The target is Apoptosis inhibitor 5: MPTVEELYRNYGILADATETAGQHKDAYQAILDGVKGGAKEKRLAAQFIPKFFKHFPELADSAINAQLDLCEDEDVSVRIRTFVGL

The starting binder is a nanobody, numbered sequentially along its chain: QVQLVESVGGLVQPGDSLRLSCAASGPTFSDYNMAWFRQVPGKEREFVSHIFRDGMTRYADSVEGRFTISRDSAKRTVYLQMNTLAPEDTAAYYCAAIRGGKGPYFEAEDYDSWGQGTLVTVSS

A model of the two together, with the target as the first chain:
Amino acid sequence: MPTVEELYRNYGILADATETAGQHKDAYQAILDGVKGGAKEKRLAAQFIPKFFKHFPELADSAINAQLDLCEDEDVSVRIRTFVGL
Amino acid sequence: QVQLVESVGGLVQPGDSLRLSCAASGPTFSDYNMAWFRQVPGKEREFVSHIFRDGMTRYADSVEGRFTISRDSAKRTVYLQMNTLAPEDTAAYYCAAIRGGKGPYFEAEDYDSWGQGTLVTVSS
Repeated sequence: MPTVEELYRNYGILADATETAGQHKDAYQAILDGVKGGAKEKRLAAQFIPKFFKHFPELADSAINAQLDLCEDEDVSVRIRTFVGL
Repeated sequence: QVQLVESVGGLVQPGDSLRLSCAASGPTFSDYNMAWFRQVPGKEREFVSHIFRDGMTRYADSVEGRFTISRDSAKRTVYLQMNTLAPEDTAAYYCAAIRGGKGPYFEAEDYDSWGQGTLVTVSS
């Protein structure tokens, strides 16, 4: 469902918001949904999820579960990217 | 409003490398996300690469692994390192910019400022 383009778009919303990133819960949720994508989407999600984690305490459990799922992924490049990000 | 000027392109052989630069003038270079697009006559401008203000990058599938975008805030310059060039990379290359917070991104119509373009030719 989330494409590579959508993941980068939502990343841009969060990165441009800087200190107010927490006001963009829907953008962070879209990034979390990247764990449901293909290998490219999962690699991006693994990279993006930890970068804005501190801004979303209300989604912390979801983010931790998403990163744990990525650590167990069948694709070695996804597992490596996830490990480096956390 | 930022003004963008690309370096001179060139004629190269397949397999060669070429580095383009884009000098930005005007205030607040650090406020801009930067990108490269390219255009073959008769076609629409094609996304090549984007670098966010925080340094995160995106590449078109056709260039990923061969091209590297970077920026140097002290020199107010964005670069495109193009390795392993092939004839299909022949195009006019354009530097583009959009201020942070204005998104969306990655389509030519999203960007506010453009350079004049510089021709890169990869002979066959």

All structures and binding outcomes here come from computation, not measurement.

## Step 1: F52I/R58L/Y105N

In the binder's CDR2, F52 packs against target Y11 and G12, and R58 against target E5 and Y8. In CDR3, Y105 touches target G12 and hydrogen-bonds to D16. Changing all three gives a large predicted loss, with no reliable pose. Removing two aromatic rings may cost too much packing, and the parent sequence stays.

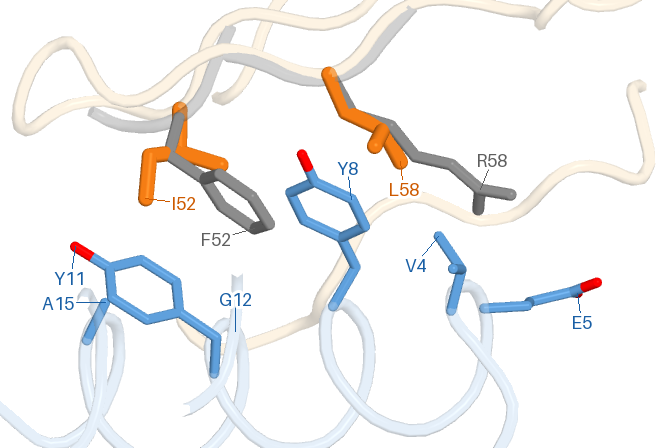
F52I/R58L near target E5, Y8, Y11 and G12, with old side chains gray, new ones orange and target residues blue. The close-ups each come from a single predicted structure, whose polar contacts are dashed; the text goes by what most predictions agree on, which may be fewer bonds.

## Step 2: P104V

P104 in CDR3 only grazes target R9. With valine, predicted affinity increases greatly, and this becomes the parent sequence. V104 still just brushes R9, but F52 gains packing on target Y8, F106 on E5 and Y105 on R9, while Y105 leaves G12 and D16. Removing proline's backbone constraint probably lets the loop settle differently.

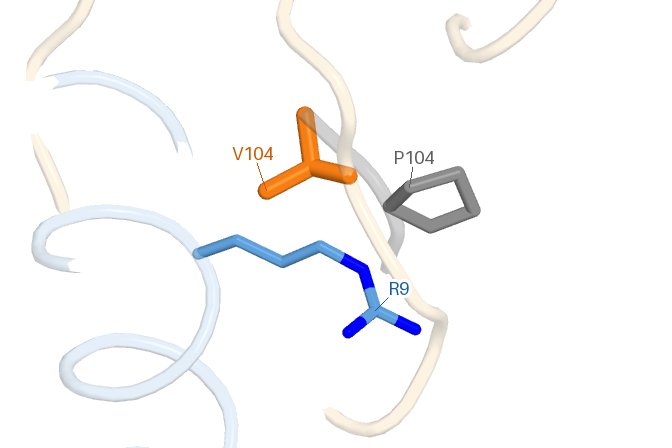
P104V beside target R9.

## Step 3: R58T/K102R/V104P

R58 lies against target E5 and Y8, K102 has no steady partner, and V104 skims target R9. The trio is expected to reduce affinity sharply. No dependable pose emerges; undoing the proline replacement is a plausible contributor.

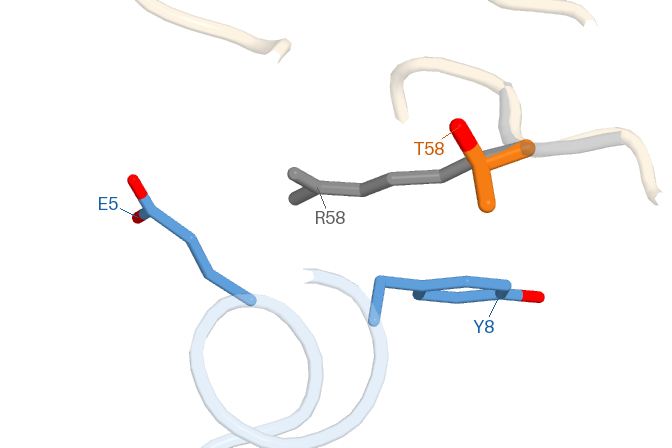
R58T with target E5 and Y8.

## Step 4: G100N

G100 in CDR3 lightly touches target D16. Predicted affinity decreases with asparagine. N100 packs on D16, but the binder loses the salt bridges from D54 to target K51 and D61 to target K40, plus R58's packing on E5. The local contact does not explain these distant losses.

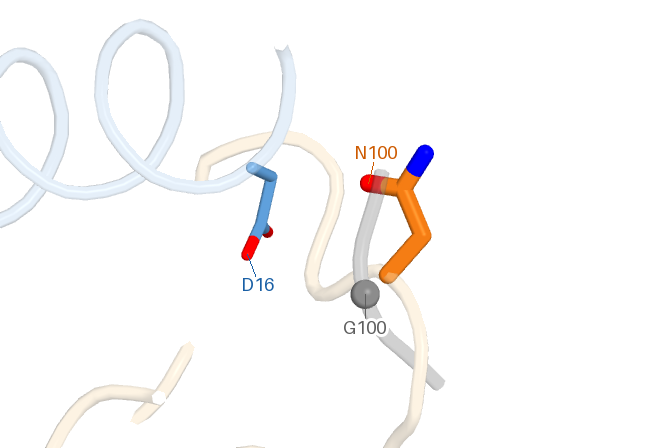
G100N beside target D16.

## Step 5: F52H/Y105I/F106A

F52 covers target Y8, Y11 and G12, Y105 packs on and hydrogen-bonds to target R9, and F106 rests on target E5 and Y8. The result is a large predicted loss. H52 trades its packing for a hydrogen bond to D16, I105 keeps only packing on R9, and A106 hardly reaches E5. One new polar contact probably cannot replace so much aromatic surface.

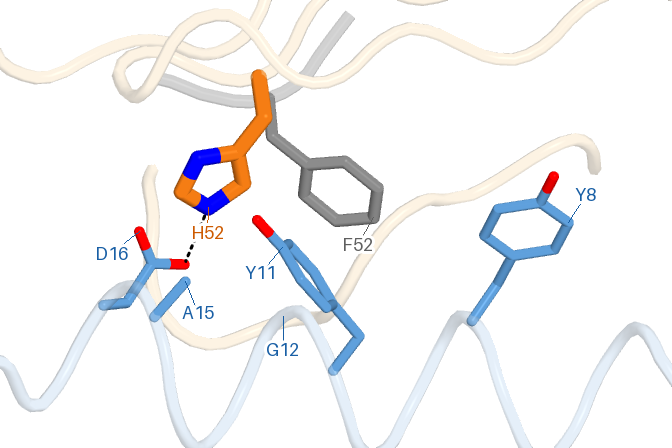
F52H near target Y8, Y11, G12 and D16.

## Step 6: D54E/R58S/F106V

D54 in CDR2 packs on and hydrogen-bonds to target Y11 and forms a salt bridge with K51. R58 and F106 share target E5 and Y8. Predicted affinity decreases steeply, and the pose is uncertain. Shortening both residues over Y8 may leave it poorly covered.

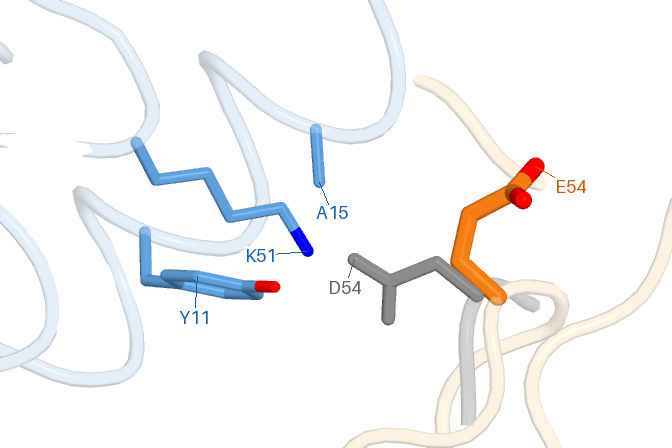
D54E with target Y11, A15 and K51.

## Step 7: D54E

Here only D54, the partner of target Y11 and K51, changes. This is expected to reduce affinity. E54 keeps its Y11 contacts and adds packing on target A15, but loses the salt bridge. The charge is the same, so the extra methylene likely misplaces the carboxylate.

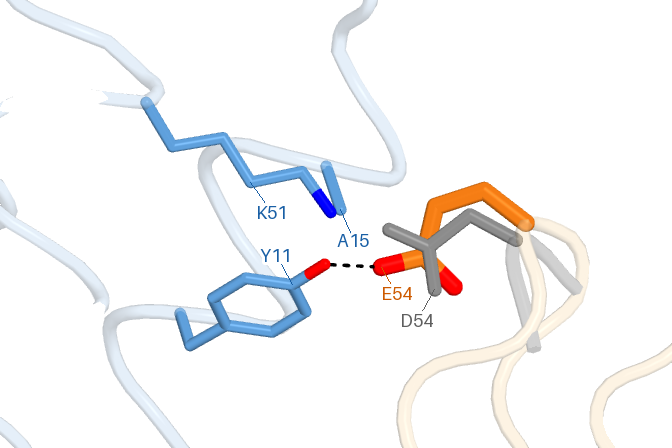
D54E beside target Y11, A15 and K51.

## Step 8: F52L/Y105F/F106V

F52 sits on target Y8, Y11 and G12, Y105 on R9, and F106 on E5 and Y8. A large predicted loss follows, without a trustworthy pose. All the replacements are hydrophobic, which suggests that shape or the tyrosine hydroxyl also matters.

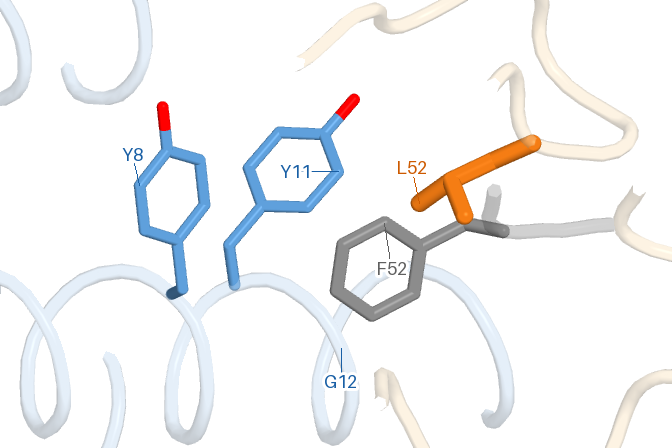
F52L with target Y8, Y11 and G12.

## Step 9: D54Q/R58M/F106L

D54 engages target Y11 and K51, while R58 and F106 meet target E5 and Y8. Together the changes are expected to reduce affinity greatly. The model finds no convincing pose. Neutral glutamine cannot form a salt bridge, though its share of the loss is unknown.

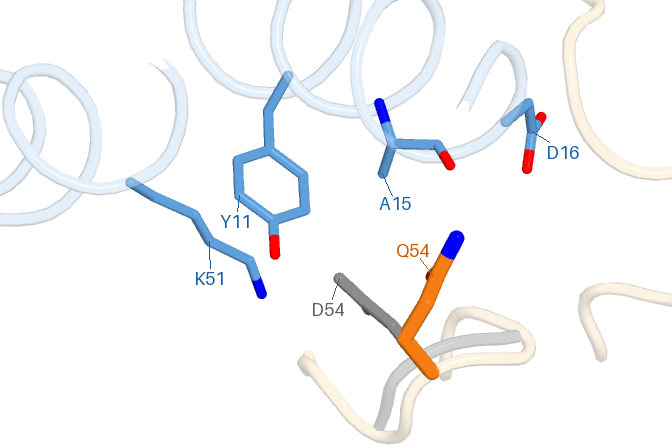
D54Q near target Y11 and K51.

## Step 10: G101S/V104P/Y105D

In CDR3, G101's backbone hydrogen-bonds to target D16, V104 grazes target R9, and Y105 packs on and hydrogen-bonds to R9. Predicted affinity decreases markedly. Salt bridges form from D105 to R9 and R58 to target E5, but S101 loses the backbone bond and F106 leaves E5. Charge pairing apparently cannot compensate for an altered loop.

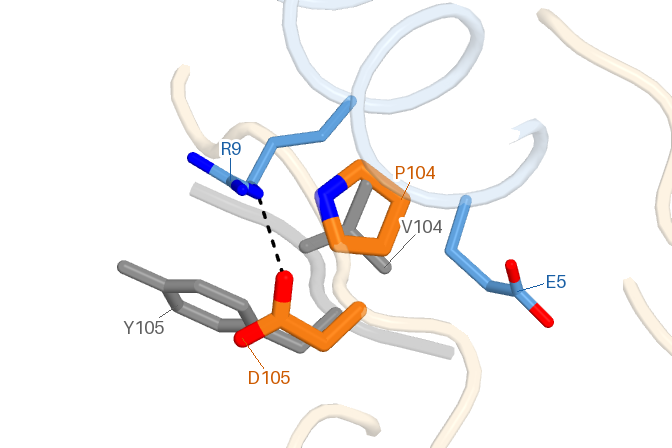
Y105D/V104P with target E5 and R9.

## Step 11: F106K

F106 packs against target E5 and Y8. Lysine brings a large predicted loss. K106 and R58 both form salt bridges with E5, but position 106 no longer covers Y8, D54 loses target K51, and Y105 stops packing on R9. The ring seems worth more here than an opposite charge.

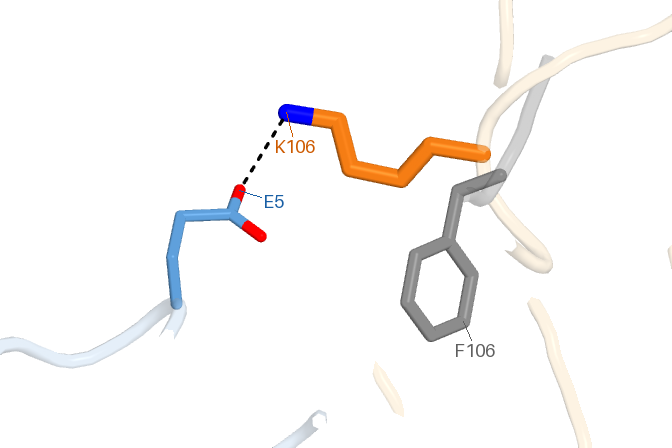
F106K beside target E5.

## Step 12: D54Y

D54 bridges target Y11 and K51. Tyrosine is expected to reduce affinity severely, and no credible pose remains. A bulky, neutral ring probably fits badly where a short acid reaches both partners.

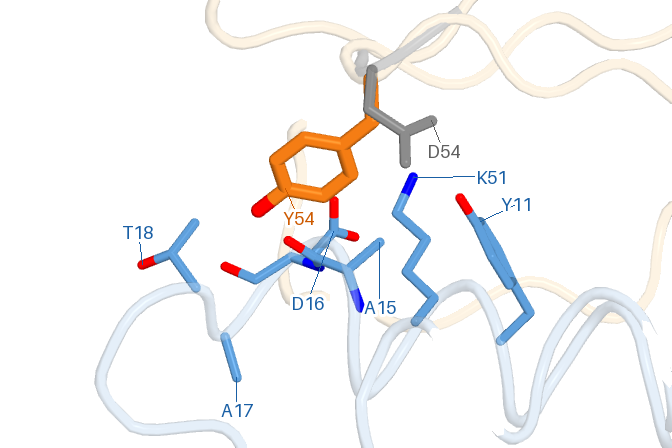
D54Y near target Y11, A15 and K51.

## Step 13: R58Y/G100T/E109S

R58 packs on target E5 and Y8, G100 brushes target D16, and E109 in CDR3 has no stable contact. This set gives a predicted gain and becomes the parent sequence. Y58 extends the packing to target V4, and T100 packs on D16. M56 gains target Y8 and F106 gains R9, although R53 loses a salt bridge to D16. Broader packing is a likely reason, but no single change can take the credit.

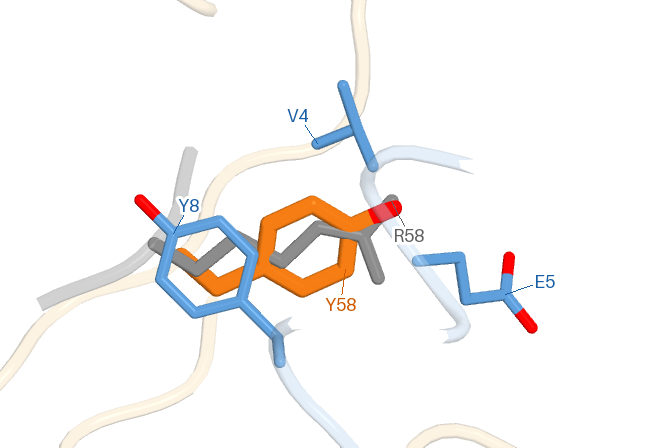
R58Y with target V4, E5 and Y8.

## Step 14: Y58I/T100A/G101S

Y58 spans target V4, E5 and Y8, while T100 and the G101 backbone contact target D16. Predicted affinity decreases sharply, leaving no reliable pose. The changes may weaken both patches at once.

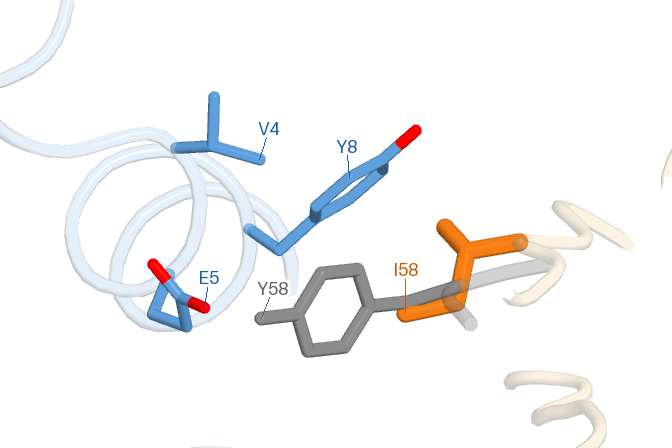
Y58I near target V4, E5 and Y8.

## Step 15: N33P/F52V/Y105V

N33 in CDR1 hydrogen-bonds to target D16, and F52 covers target Y8, Y11 and G12. Y105 now packs on target R9 and G12 and hydrogen-bonds to D16 and the G12 and I13 backbone. The predicted loss is large, and the binder cannot be placed with confidence. Losing two rings and the side-chain hydrogen bonds probably removes too much support.

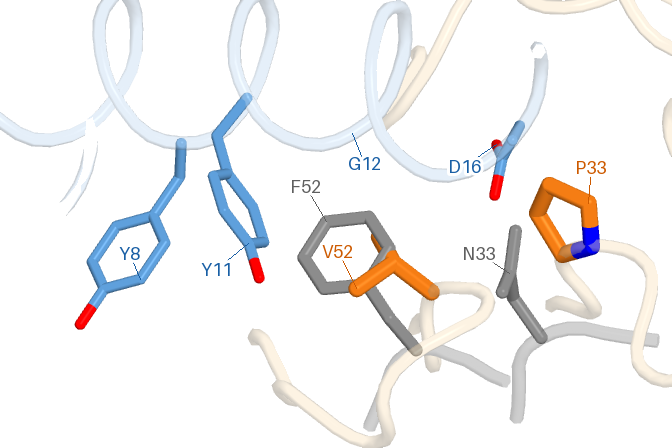
F52V/N33P with target Y8, Y11, G12 and D16.

## Step 16: N33Y/T57V/G101D

N33 and the G101 backbone hydrogen-bond to target D16, and the backbone of T57 in CDR2 to target Y8. These changes are expected to reduce affinity substantially. Y33 keeps its bond and adds packing, but V57 and D101 lose theirs, and M56 leaves target Y8 and F48. D101 may also be repelled by D16.

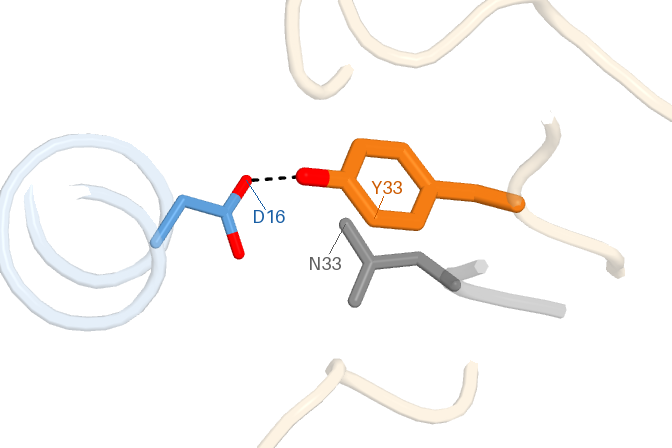
N33Y beside target D16.

## Step 17: R53A/G101H/F106W

R53 in CDR2 skims target A15, D16 and T18, G101 bonds to D16, and F106 packs on target E5, Y8 and R9. The outcome is a large predicted loss with an unresolved pose. Bulkier residues at 101 and 106 may crowd the interface.

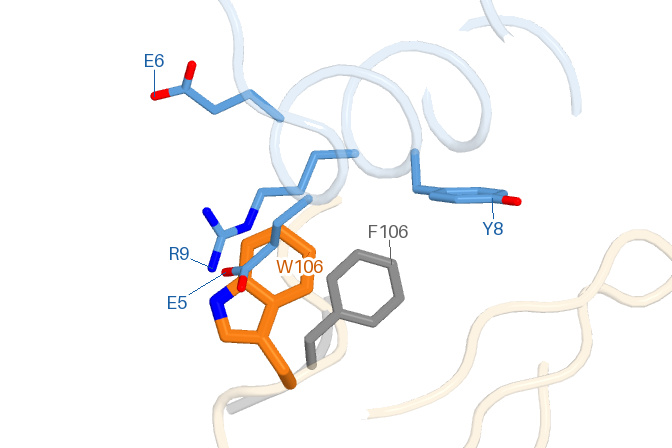
F106W near target E5, Y8 and R9.

## Step 18: T100V/G103I/Y105N

T100 packs on target D16, G103 grazes target I13, and Y105 contacts target R9, G12, I13 and D16. Predicted affinity increases, and all three changes are kept. V100 still packs on D16, I103 packs on R9, and N105 hydrogen-bonds to R9. Isoleucine may take over part of the tyrosine's packing role. Y105N also appeared in step 1's predicted loss, so the accompanying changes matter.

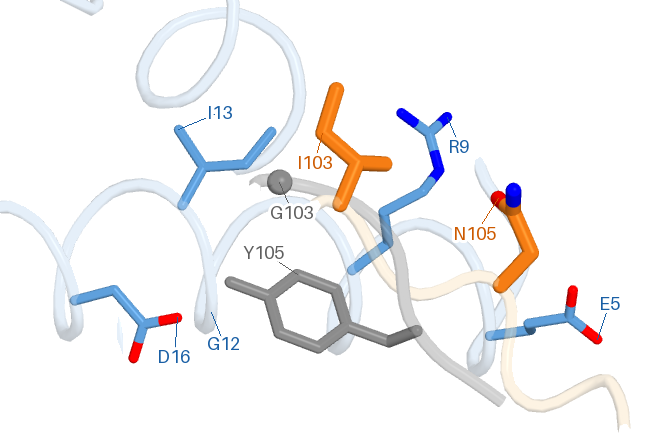
Y105N/G103I with target R9, G12, I13 and D16.

## What the target wants

The best design carries R58Y/G100V/G103I/P104V/Y105N/E109S, with a confidently modelled interface and a large predicted gain over the start: QVQLVESVGGLVQPGDSLRLSCAASGPTFSDYNMAWFRQVPGKEREFVSHIFRDGMTYYADSVEGRFTISRDSAKRTVYLQMNTLAPEDTAAYYCAAIRVGKIVNFEASDYDSWGQGTLVTVSS

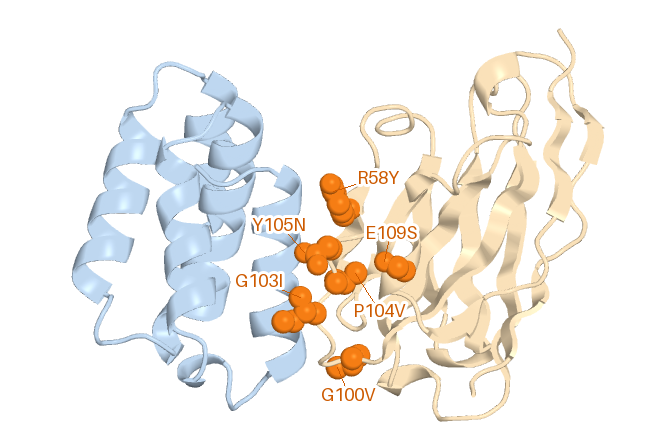
The final complex, with the target pale blue, the binder pale orange and side chains that differ from the start as orange spheres.

The predictions favor broad packing over the target's helical surface from V4 to G12. Binder F52, Y58 and F106 supply aromatic rings around target Y8, and M56 adds hydrophobic contact with target Y8, Y11 and F48. Of these, only F106 is tested alone, so the case for the others is less certain.

Polar contacts frame this patch. The models prefer a short acid at binder 54 for target Y11 and K51, and retain framework D61 opposite target K40. Binder N33 and the G101 backbone hydrogen-bond to target D16, and the T57 backbone to target Y8. In CDR3, valine is favored over proline at 104, and the combination of V100, I103 and N105 suits target D16 and R9.

The predictions argue against lengthening or enlarging D54, placing asparagine at 100, and trading the ring at 106 for a salt bridge. Every combination that replaces F52 or G101 also brings a large predicted loss.